Q: How can a small protein grip a helical surface where greasy leucines and valines lie among charged arginines and aspartates?

A: It has to cover the nonpolar side chains without burying unpaired charges or bringing like charges together. Here the target is a terpene synthase N-terminal domain-containing protein from Triticum, and the binder is a 77-residue minibinder. Every structure and binding effect described is a prediction, with no binder made or measured.

Q: The target sequence is: MKTRRDKLKKDVLLLFKTCTNNLDRMTLVDVVQRLGIEHLFEEQTATALTDIHRSEFNSSNLHDVSLRFRLLREHGLWVSPGIHIHI

The starting binder is: MTEEEIEEELLEYGSILARKGWETFKIMMEIVKEEVDDEEEYEEKIERGAAALAPRMSEDEREEFKKAVEEYMEENQ

The two are predicted to dock like this:
Amino acid sequence: MKTRRDKLKKDVLLLFKTCTNNLDRMTLVDVVQRLGIEHLFEEQTATALTDIHRSEFNSSNLHDVSLRFRLLREHGLWVSPGIHIHI
Amino acid sequence: MTEEEIEEELLEYGSILARKGWETFKIMMEIVKEEVDDEEEYEEKIERGAAALAPRMSEDEREEFKKAVEEYMEENQ
Repeated sequence: MKTRRDKLKKDVLLLFKTCTNNLDRMTLVDVVQRLGIEHLFEEQTATALTDIHRSEFNSSNLHDVSLRFRLLREHGLWVSPGIHIHI
Repeated sequence: MTEEEIEEELLEYGSILARKGWETFKIMMEIVKEEVDDEEEYEEKIERGAAALAPRMSEDEREEFKKAVEEYMEENQ
């Protein structure tokens, strides 16, 4: 017997898989976290944040810069605060 | 696929969250409903989640998105 939850979880796993850029990955992680369902996607979240952490991130958008900083710090990944503080 | 076809796909599907924001958010709302019994907690989580997704949208898209969320919550009370 397949549960409705298993079908819905599969659909969200596909969302993580189809993100083609780190802005979408950061946004998806933030949404999942704020909805309180991150515990269902721990592996996908960890993988996404590792990719985000390792990637060069060049943005003049304060929201995107602050989002990256917050998500990485909340999950124990080090991020330099220097340049972000000046904006 | 030709270069023109690839470019058209990127223009149409550059961001799944931007293009299909409500469809993707609805799936997650349904998961939250299965996880949360308390109506007030559910509403708070949905509000927070919607606020995380809204910056990806234009002003018109945000208005349509918020209306869709509200209608869904009314129908599934």

Every substitution is in the binder. What happens in the first round, with Gly14 to Pro, Thr24 to Asp and Ile31 to Leu?

A: Loop residue Gly14 grazes target Thr20 and Asp24. In helix 2, Thr24 rests on target Leu15, and Ile31 on target Leu8 and Ile37. The combination is expected to help, and becomes the best design so far. Leu31 keeps both partners and adds target Leu40 and Phe41, binder Asp24 still meets target Leu15, and Pro14 has no steady contact. Leucine, branching farther from the backbone, may fill this nonpolar patch better, though the three substitutions share the credit.

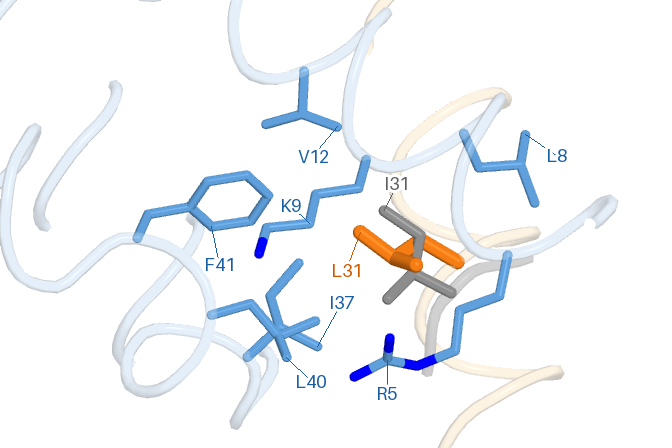
Ile31 to Leu near target Leu8, Ile37, Leu40 and Phe41, with the old side chain gray, the new one orange and target residues blue. Only one of the repeated predictions is pictured each time, with dashes for its possible hydrogen bonds; the text counts only contacts that most of the models share.

Q: Building on that, what about Leu17 to Gln and Asp24 to Glu?

A: Loop residue Leu17 brushes target Asp24, while the binder's own Asp24 lies against target Leu15. No real change is expected, so neither is kept. Gln17 has no steady partner, and Glu24 preserves the packing, suggesting either acid fits. Binder Arg56 trades its salt bridge with target Asp64 for one with target Asp24.

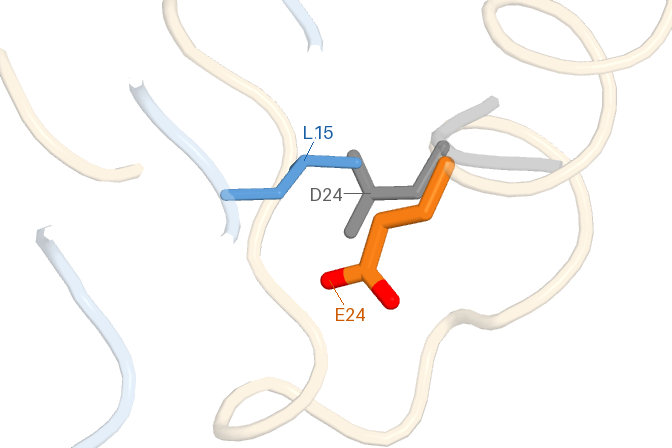
Asp24 to Glu beside target Leu15.

Q: And Ile27 to Val with Gly49 to Ser?

A: Ile27, in helix 2, packs against target Asp11. Gly49, in helix 3, just reaches target Val31, Arg34 and Leu35. The pair is expected to hurt badly and is dropped. Val27 makes only glancing contacts, Ser49 presses on target Arg34 and Leu35, and binder Phe25 loses target Leu35. Thinner packing at 27 or crowding at 49 could be responsible.

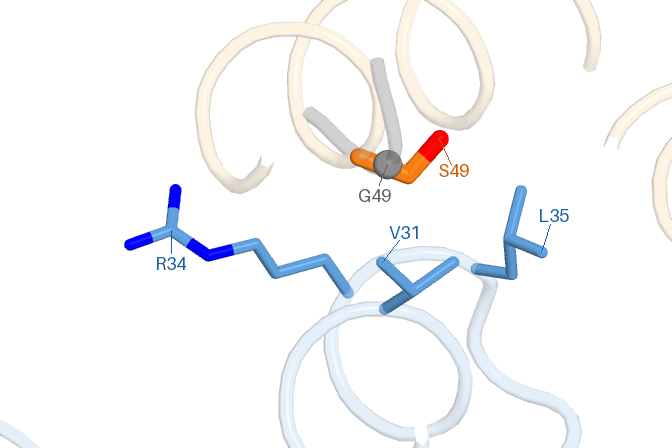
Gly49 to Ser near target Val31, Arg34 and Leu35.

Q: How do Glu12 to Arg, Tyr13 to Leu and Ile16 to Thr fare?

A: All three sit in a loop without steady target contacts. Predicted binding stays about level, and they are set aside. The replacements find no partners either, which probably explains why even a charge reversal is tolerated.

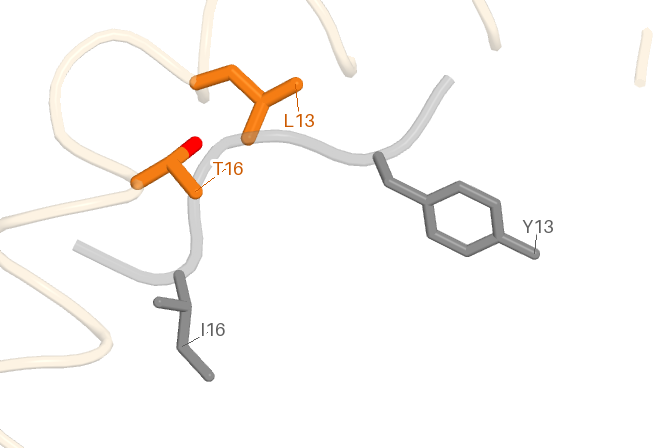
Ile16 to Thr and Tyr13 to Leu, with the old binder laid onto the new pose and no target residue close enough to draw.

Q: What about Ile16 to Lys, Glu35 to His and Gly49 to Glu?

A: Ile16 has no steady partner. Glu35, in helix 2, forms a salt bridge with target Arg5 and touches target Leu40, and Gly49 skims target Val31, Arg34 and Leu35. These are expected to hurt severely and are discarded. No reliable bound arrangement emerges, so there are no new contacts to read. Forcing a large, charged side chain into glycine's space is one plausible cause.

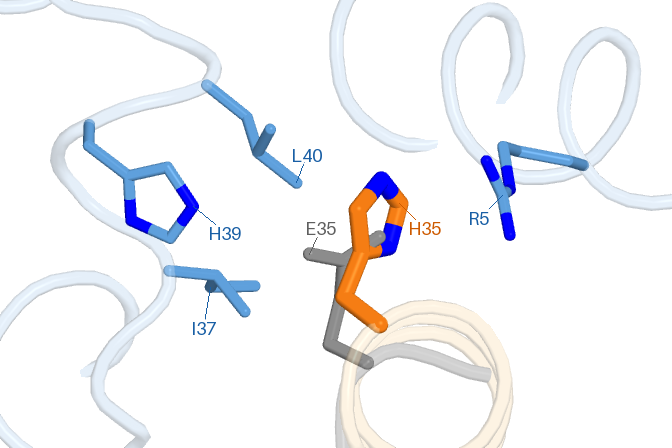
Glu35 to His near target Arg5, Ile37, His39 and Leu40.

Q: Next come Ile27 to Ala, Lys45 to His and Arg56 to Glu.

A: Ile27 leans on target Asp11. In helix 3, Lys45 lies on target Leu35, while Arg56 packs on target Leu23 and Thr27 and pairs with target Asp64. The set is expected to hurt and is not kept. Ala27 only grazes target Leu8, and His45 retains target Leu35. Glu56 hydrogen-bonds to target Thr27 but brings its negative charge near target Asp24. Repulsion and lost packing may both contribute.

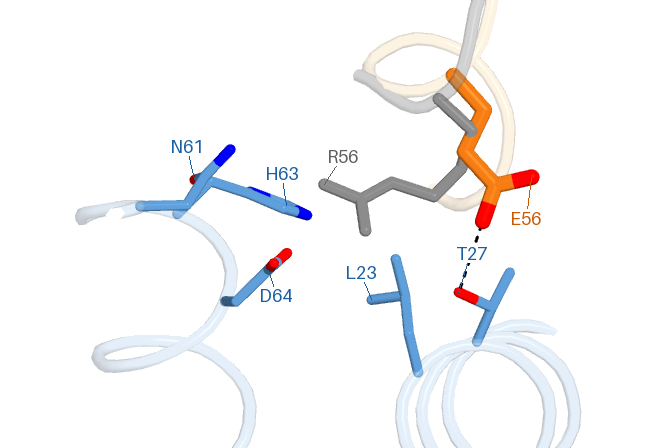
Arg56 to Glu near target Leu23, Thr27, His63 and Asp64.

Q: What of Ile16 to Val, Lys45 to Leu and Arg48 to Glu?

A: Ile16 is free of the target, Lys45 touches target Leu35, and Arg48, in helix 3, lies along target Arg34. Little difference is expected, and the best design so far stands. Val16 remains free, and Leu45 covers target Leu35 much as lysine's carbon chain does. Glu48 gains a salt bridge with target Arg34, but water may compete for that pair and limit its worth.

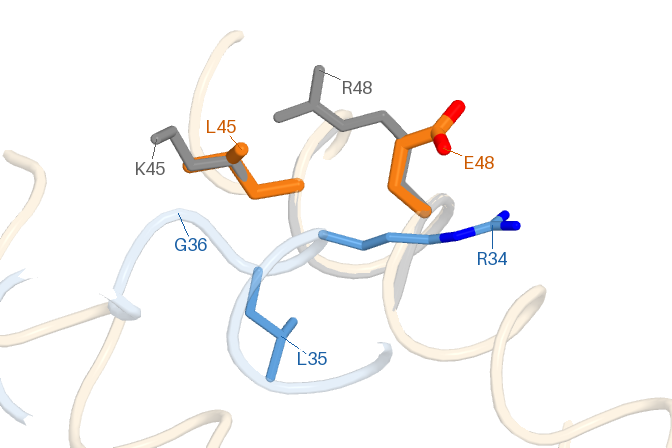
Lys45 to Leu and Arg48 to Glu near target Arg34, Leu35 and Gly36.

Q: And Ile27 to Arg with Met28 to Gln?

A: Ile27 contacts target Asp11, and its neighbor Met28 nestles among target Leu15, Leu28, Val31 and Leu35. This round is expected to hurt greatly and is rejected. Arg27 forms a salt bridge with target Asp11, but binder Glu30 loses its own with target Arg4. Gln28 touches target Val12, Leu15 and Leu35, losing target Leu28 and Val31. A polar amide probably suits these oily surroundings poorly.

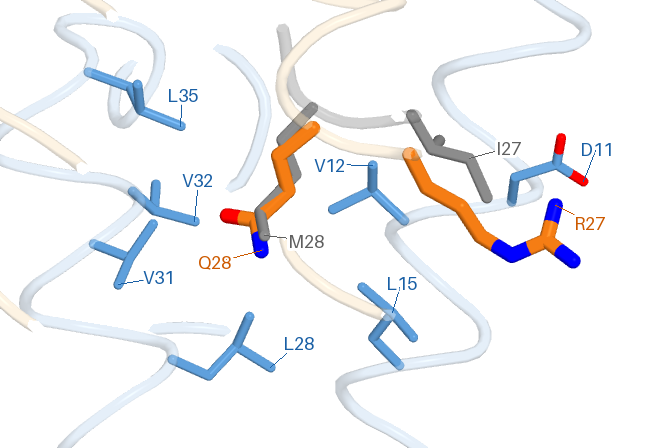
Met28 to Gln and Ile27 to Arg near target Asp11, Leu15, Leu28, Val31 and Leu35.

Q: What follows from Lys45 to Glu, Ile46 to Tyr and Ala51 to Val?

A: All are in helix 3. Lys45 packs on target Leu35, Ile46 barely reaches it, and Ala51 brushes target Arg34. Together they are expected to hurt sharply, so none stays. The binder has no dependable placement, leaving the cause open. Added bulk could disturb the helix, and valine is a poorer helix former than alanine.

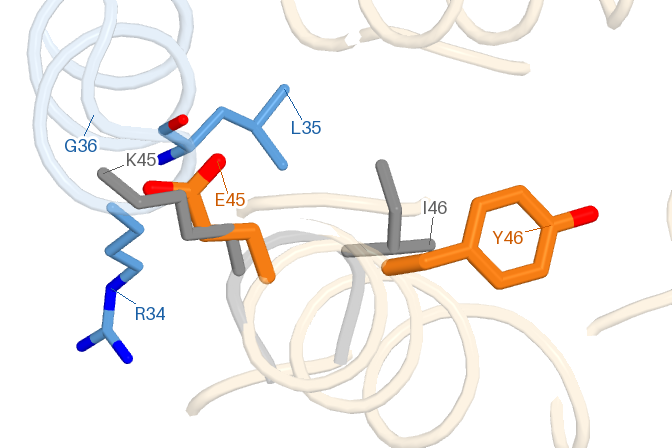
Lys45 to Glu and Ile46 to Tyr near target Arg34, Leu35 and Gly36.

Q: How about Leu17 to Ile and Arg56 to Leu?

A: Leu17 grazes target Asp24, and Arg56 meets target Leu23, Thr27 and Asp64. The expected effect is neutral, and neither is adopted. Ile17 has no steady contact, while Leu56 packs on target Thr27 and His63. The salt bridge with target Asp64 seems dispensable when nonpolar packing replaces it.

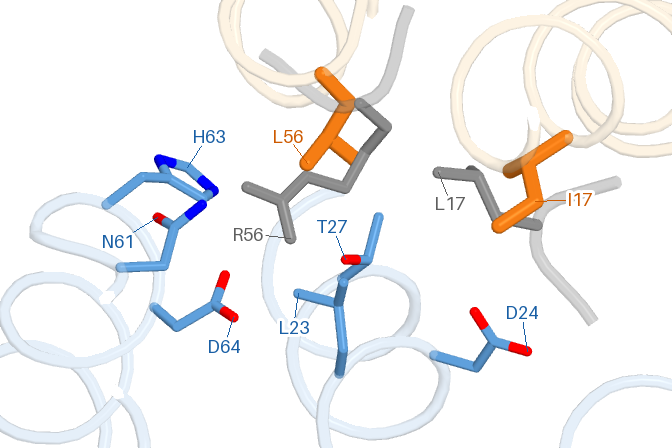
Arg56 to Leu and Leu17 to Ile near target Leu23, Asp24, Thr27, His63 and Asp64.

Q: Suppose Arg56 to Leu comes with Tyr13 to Gln and Glu35 to Tyr?

A: Arg56 has those same partners, Tyr13 has none, and Glu35 contacts target Arg5 and Leu40. The set is expected neither to help nor to hurt, and is left behind. Gln13 stays free, and Leu56 rests on target Leu23 and Thr27. Tyr35 loses the salt bridge but packs on both former partners, so covering them may serve as well as pairing charges.

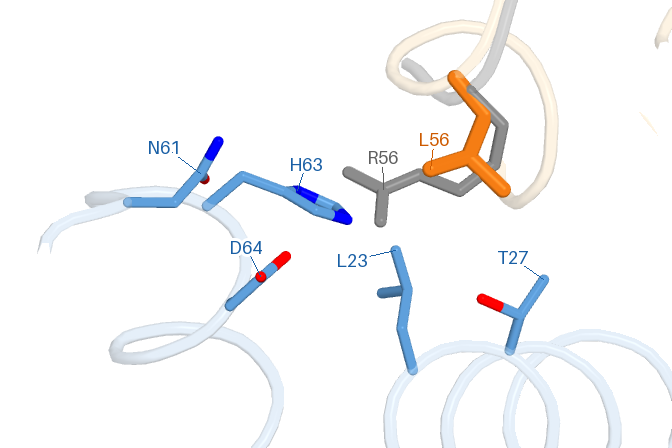
Arg56 to Leu near target Leu23, Thr27, His63 and Asp64.

Q: And Ile16 to Thr with Leu17 to Gln?

A: Their only contact is Leu17's light touch on target Asp24. Binding is expected to be much the same, so nothing is carried forward. Neither polar replacement engages the target, consistent with this stretch of loop contributing little.

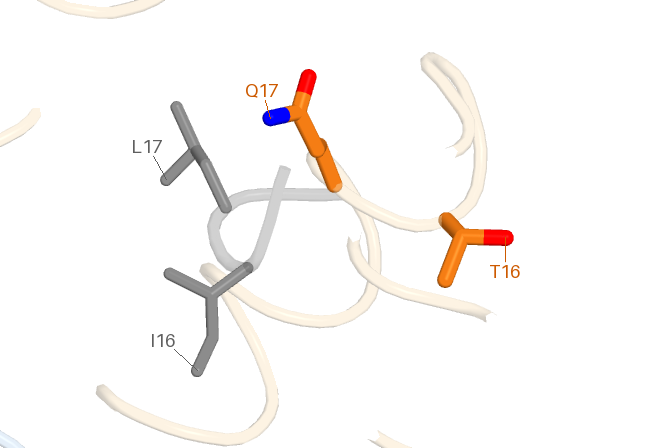
Ile16 to Thr and Leu17 to Gln, with the old binder laid onto the new pose and no target residue near enough to show.

Q: What about Leu17 to Ile, Ile27 to Phe and Glu30 to Pro?

A: Leu17 skims target Asp24, and Ile27 packs on target Asp11. Glu30, in helix 2, pairs with target Arg4 and rests on target Leu8. The trio is expected to hurt heavily and is dropped. Phe27 adds target Val12 and Leu15, but Pro30 loses the salt bridge, the binder shifts position, and its Met28 leaves target Leu15 and Leu28. Proline lacks the backbone hydrogen that a helix needs, so it may distort helix 2.

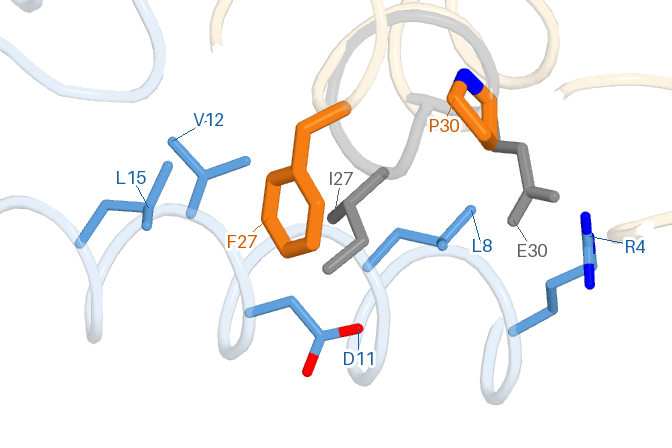
Ile27 to Phe and Glu30 to Pro near target Arg4, Leu8, Asp11, Val12 and Leu15.

Q: What if Ile27 to Phe accompanies Val32 to Gln and Ala51 to Leu?

A: Ile27 meets target Asp11, Val32 in helix 2 packs on target Leu35 and Ile37, and Ala51 grazes target Arg34. These are expected to hurt a great deal and are discarded. No trustworthy complex is predicted. Glutamine may be too polar for valine's greasy partners, though either bulkier substitution could also interfere.

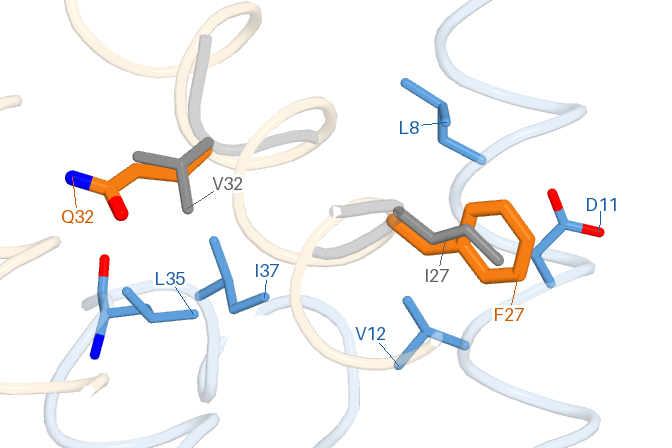
Val32 to Gln and Ile27 to Phe near target Leu8, Asp11, Val12, Leu35 and Ile37.

Q: How does Tyr13 to Gln do with Gly49 to Trp?

A: Tyr13 has no steady partner, and Gly49 lightly touches target Val31, Arg34 and Leu35. The pair is expected to hurt markedly and is rejected. Trp49 packs on target Val31 and Leu35, but binder Lys45 loses target Leu35, and binder Ala52 loses target Asp30 and Val31. Gln13 remains free and appears in an earlier neutral round, so tryptophan likely wedges helix 3 away.

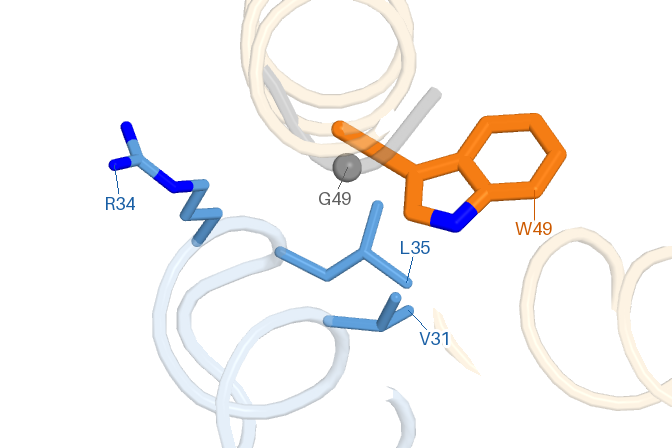
Gly49 to Trp near target Val31, Arg34 and Leu35.

Q: What about Glu30 to Phe, Glu34 to Val and Glu35 to Lys?

A: In helix 2, Glu30 and Glu34 form salt bridges with target Arg4, and Glu35 with target Arg5. Replacing them is expected to hurt severely, and the glutamates stay. The prediction cannot place this binder with confidence. Removing all three acids and setting a lysine near the arginines probably turns attraction into repulsion.

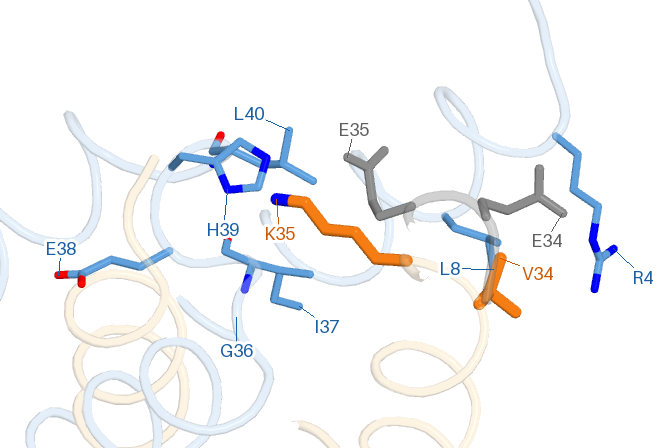
Glu34 to Val and Glu35 to Lys near target Arg4, Leu8, His39 and Leu40, with the variant laid onto the earlier design's pose.

Q: And Met1 to Ser with Lys45 to Arg?

A: Met1 has no steady target contact, and Lys45 lies on target Leu35. This pair is expected to help, giving a new best design so far. Ser1 is also free. Arg45 keeps the packing and hydrogen-bonds to the backbone of target Leu35 and Gly36, where a helix gives way to a loop. Arginine's several hydrogen-bond donors suit exposed carbonyls, making it the likelier contributor, though it is not tried alone.

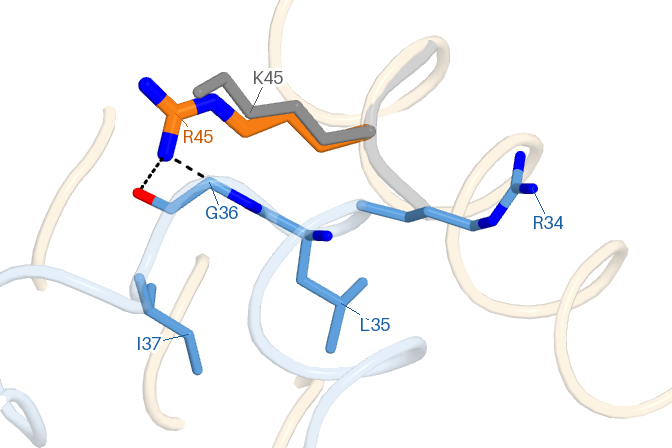
Lys45 to Arg near target Arg34, Leu35, Gly36 and Ile37.

Q: From there, what do Trp22 to Met and Arg48 to Ser do?

A: Trp22, in helix 2, has no steady target partner. Arg48 packs on target Arg34 and hydrogen-bonds to its backbone. No appreciable change is expected, and neither is kept. Met22 stays free and Ser48 only brushes target Arg34, suggesting that arginine's contacts here add little.

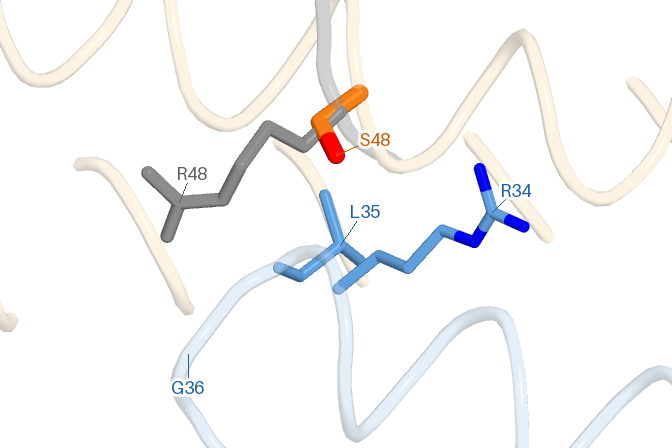
Arg48 to Ser near target Arg34, Leu35 and Gly36.

Q: Which design is best overall?

A: The one carrying Met1 to Ser, Gly14 to Pro, Thr24 to Asp, Ile31 to Leu and Lys45 to Arg. It is predicted to bind better than the start, with a confidently modelled interface.

Its sequence is: STEEEIEEELLEYPSILARKGWEDFKIMMELVKEEVDDEEEYEERIERGAAALAPRMSEDEREEFKKAVEEYMEENQ

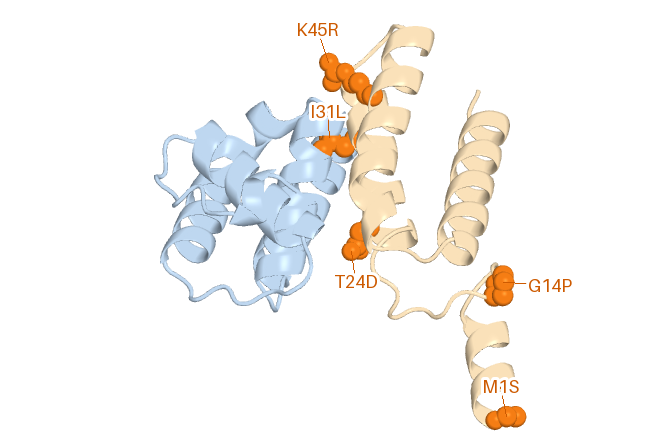
The whole final complex, with the target pale blue, the binder pale orange and side chains that differ from the start as orange spheres.

Q: What does this target want from a binder?

A: The predictions favor a nonpolar core on helix 2: binder Phe25, Met28, Leu31 and Val32 covering target Leu8, Leu28, Val31, Leu35, Ile37, Leu40 and Phe41. They favor isoleucine at binder position 27, and glutamates at 30 and 34 facing target Arg4, while 35 accepts glutamate or tyrosine. On helix 3, they favor Arg45 reaching the target backbone and Gly49 leaving room for Ala52 to pack closely. Binder positions 48 and 56 and the loop at 12, 13, 16 and 17 look more tolerant.

Since substitutions come in groups, individual blame is uncertain, but the predictions argue against any side chain at 49, polar residues in the core, proline within helix 2, extra bulk at 51, an acid at 56, and stripping away the acids that face target Arg4 and Arg5.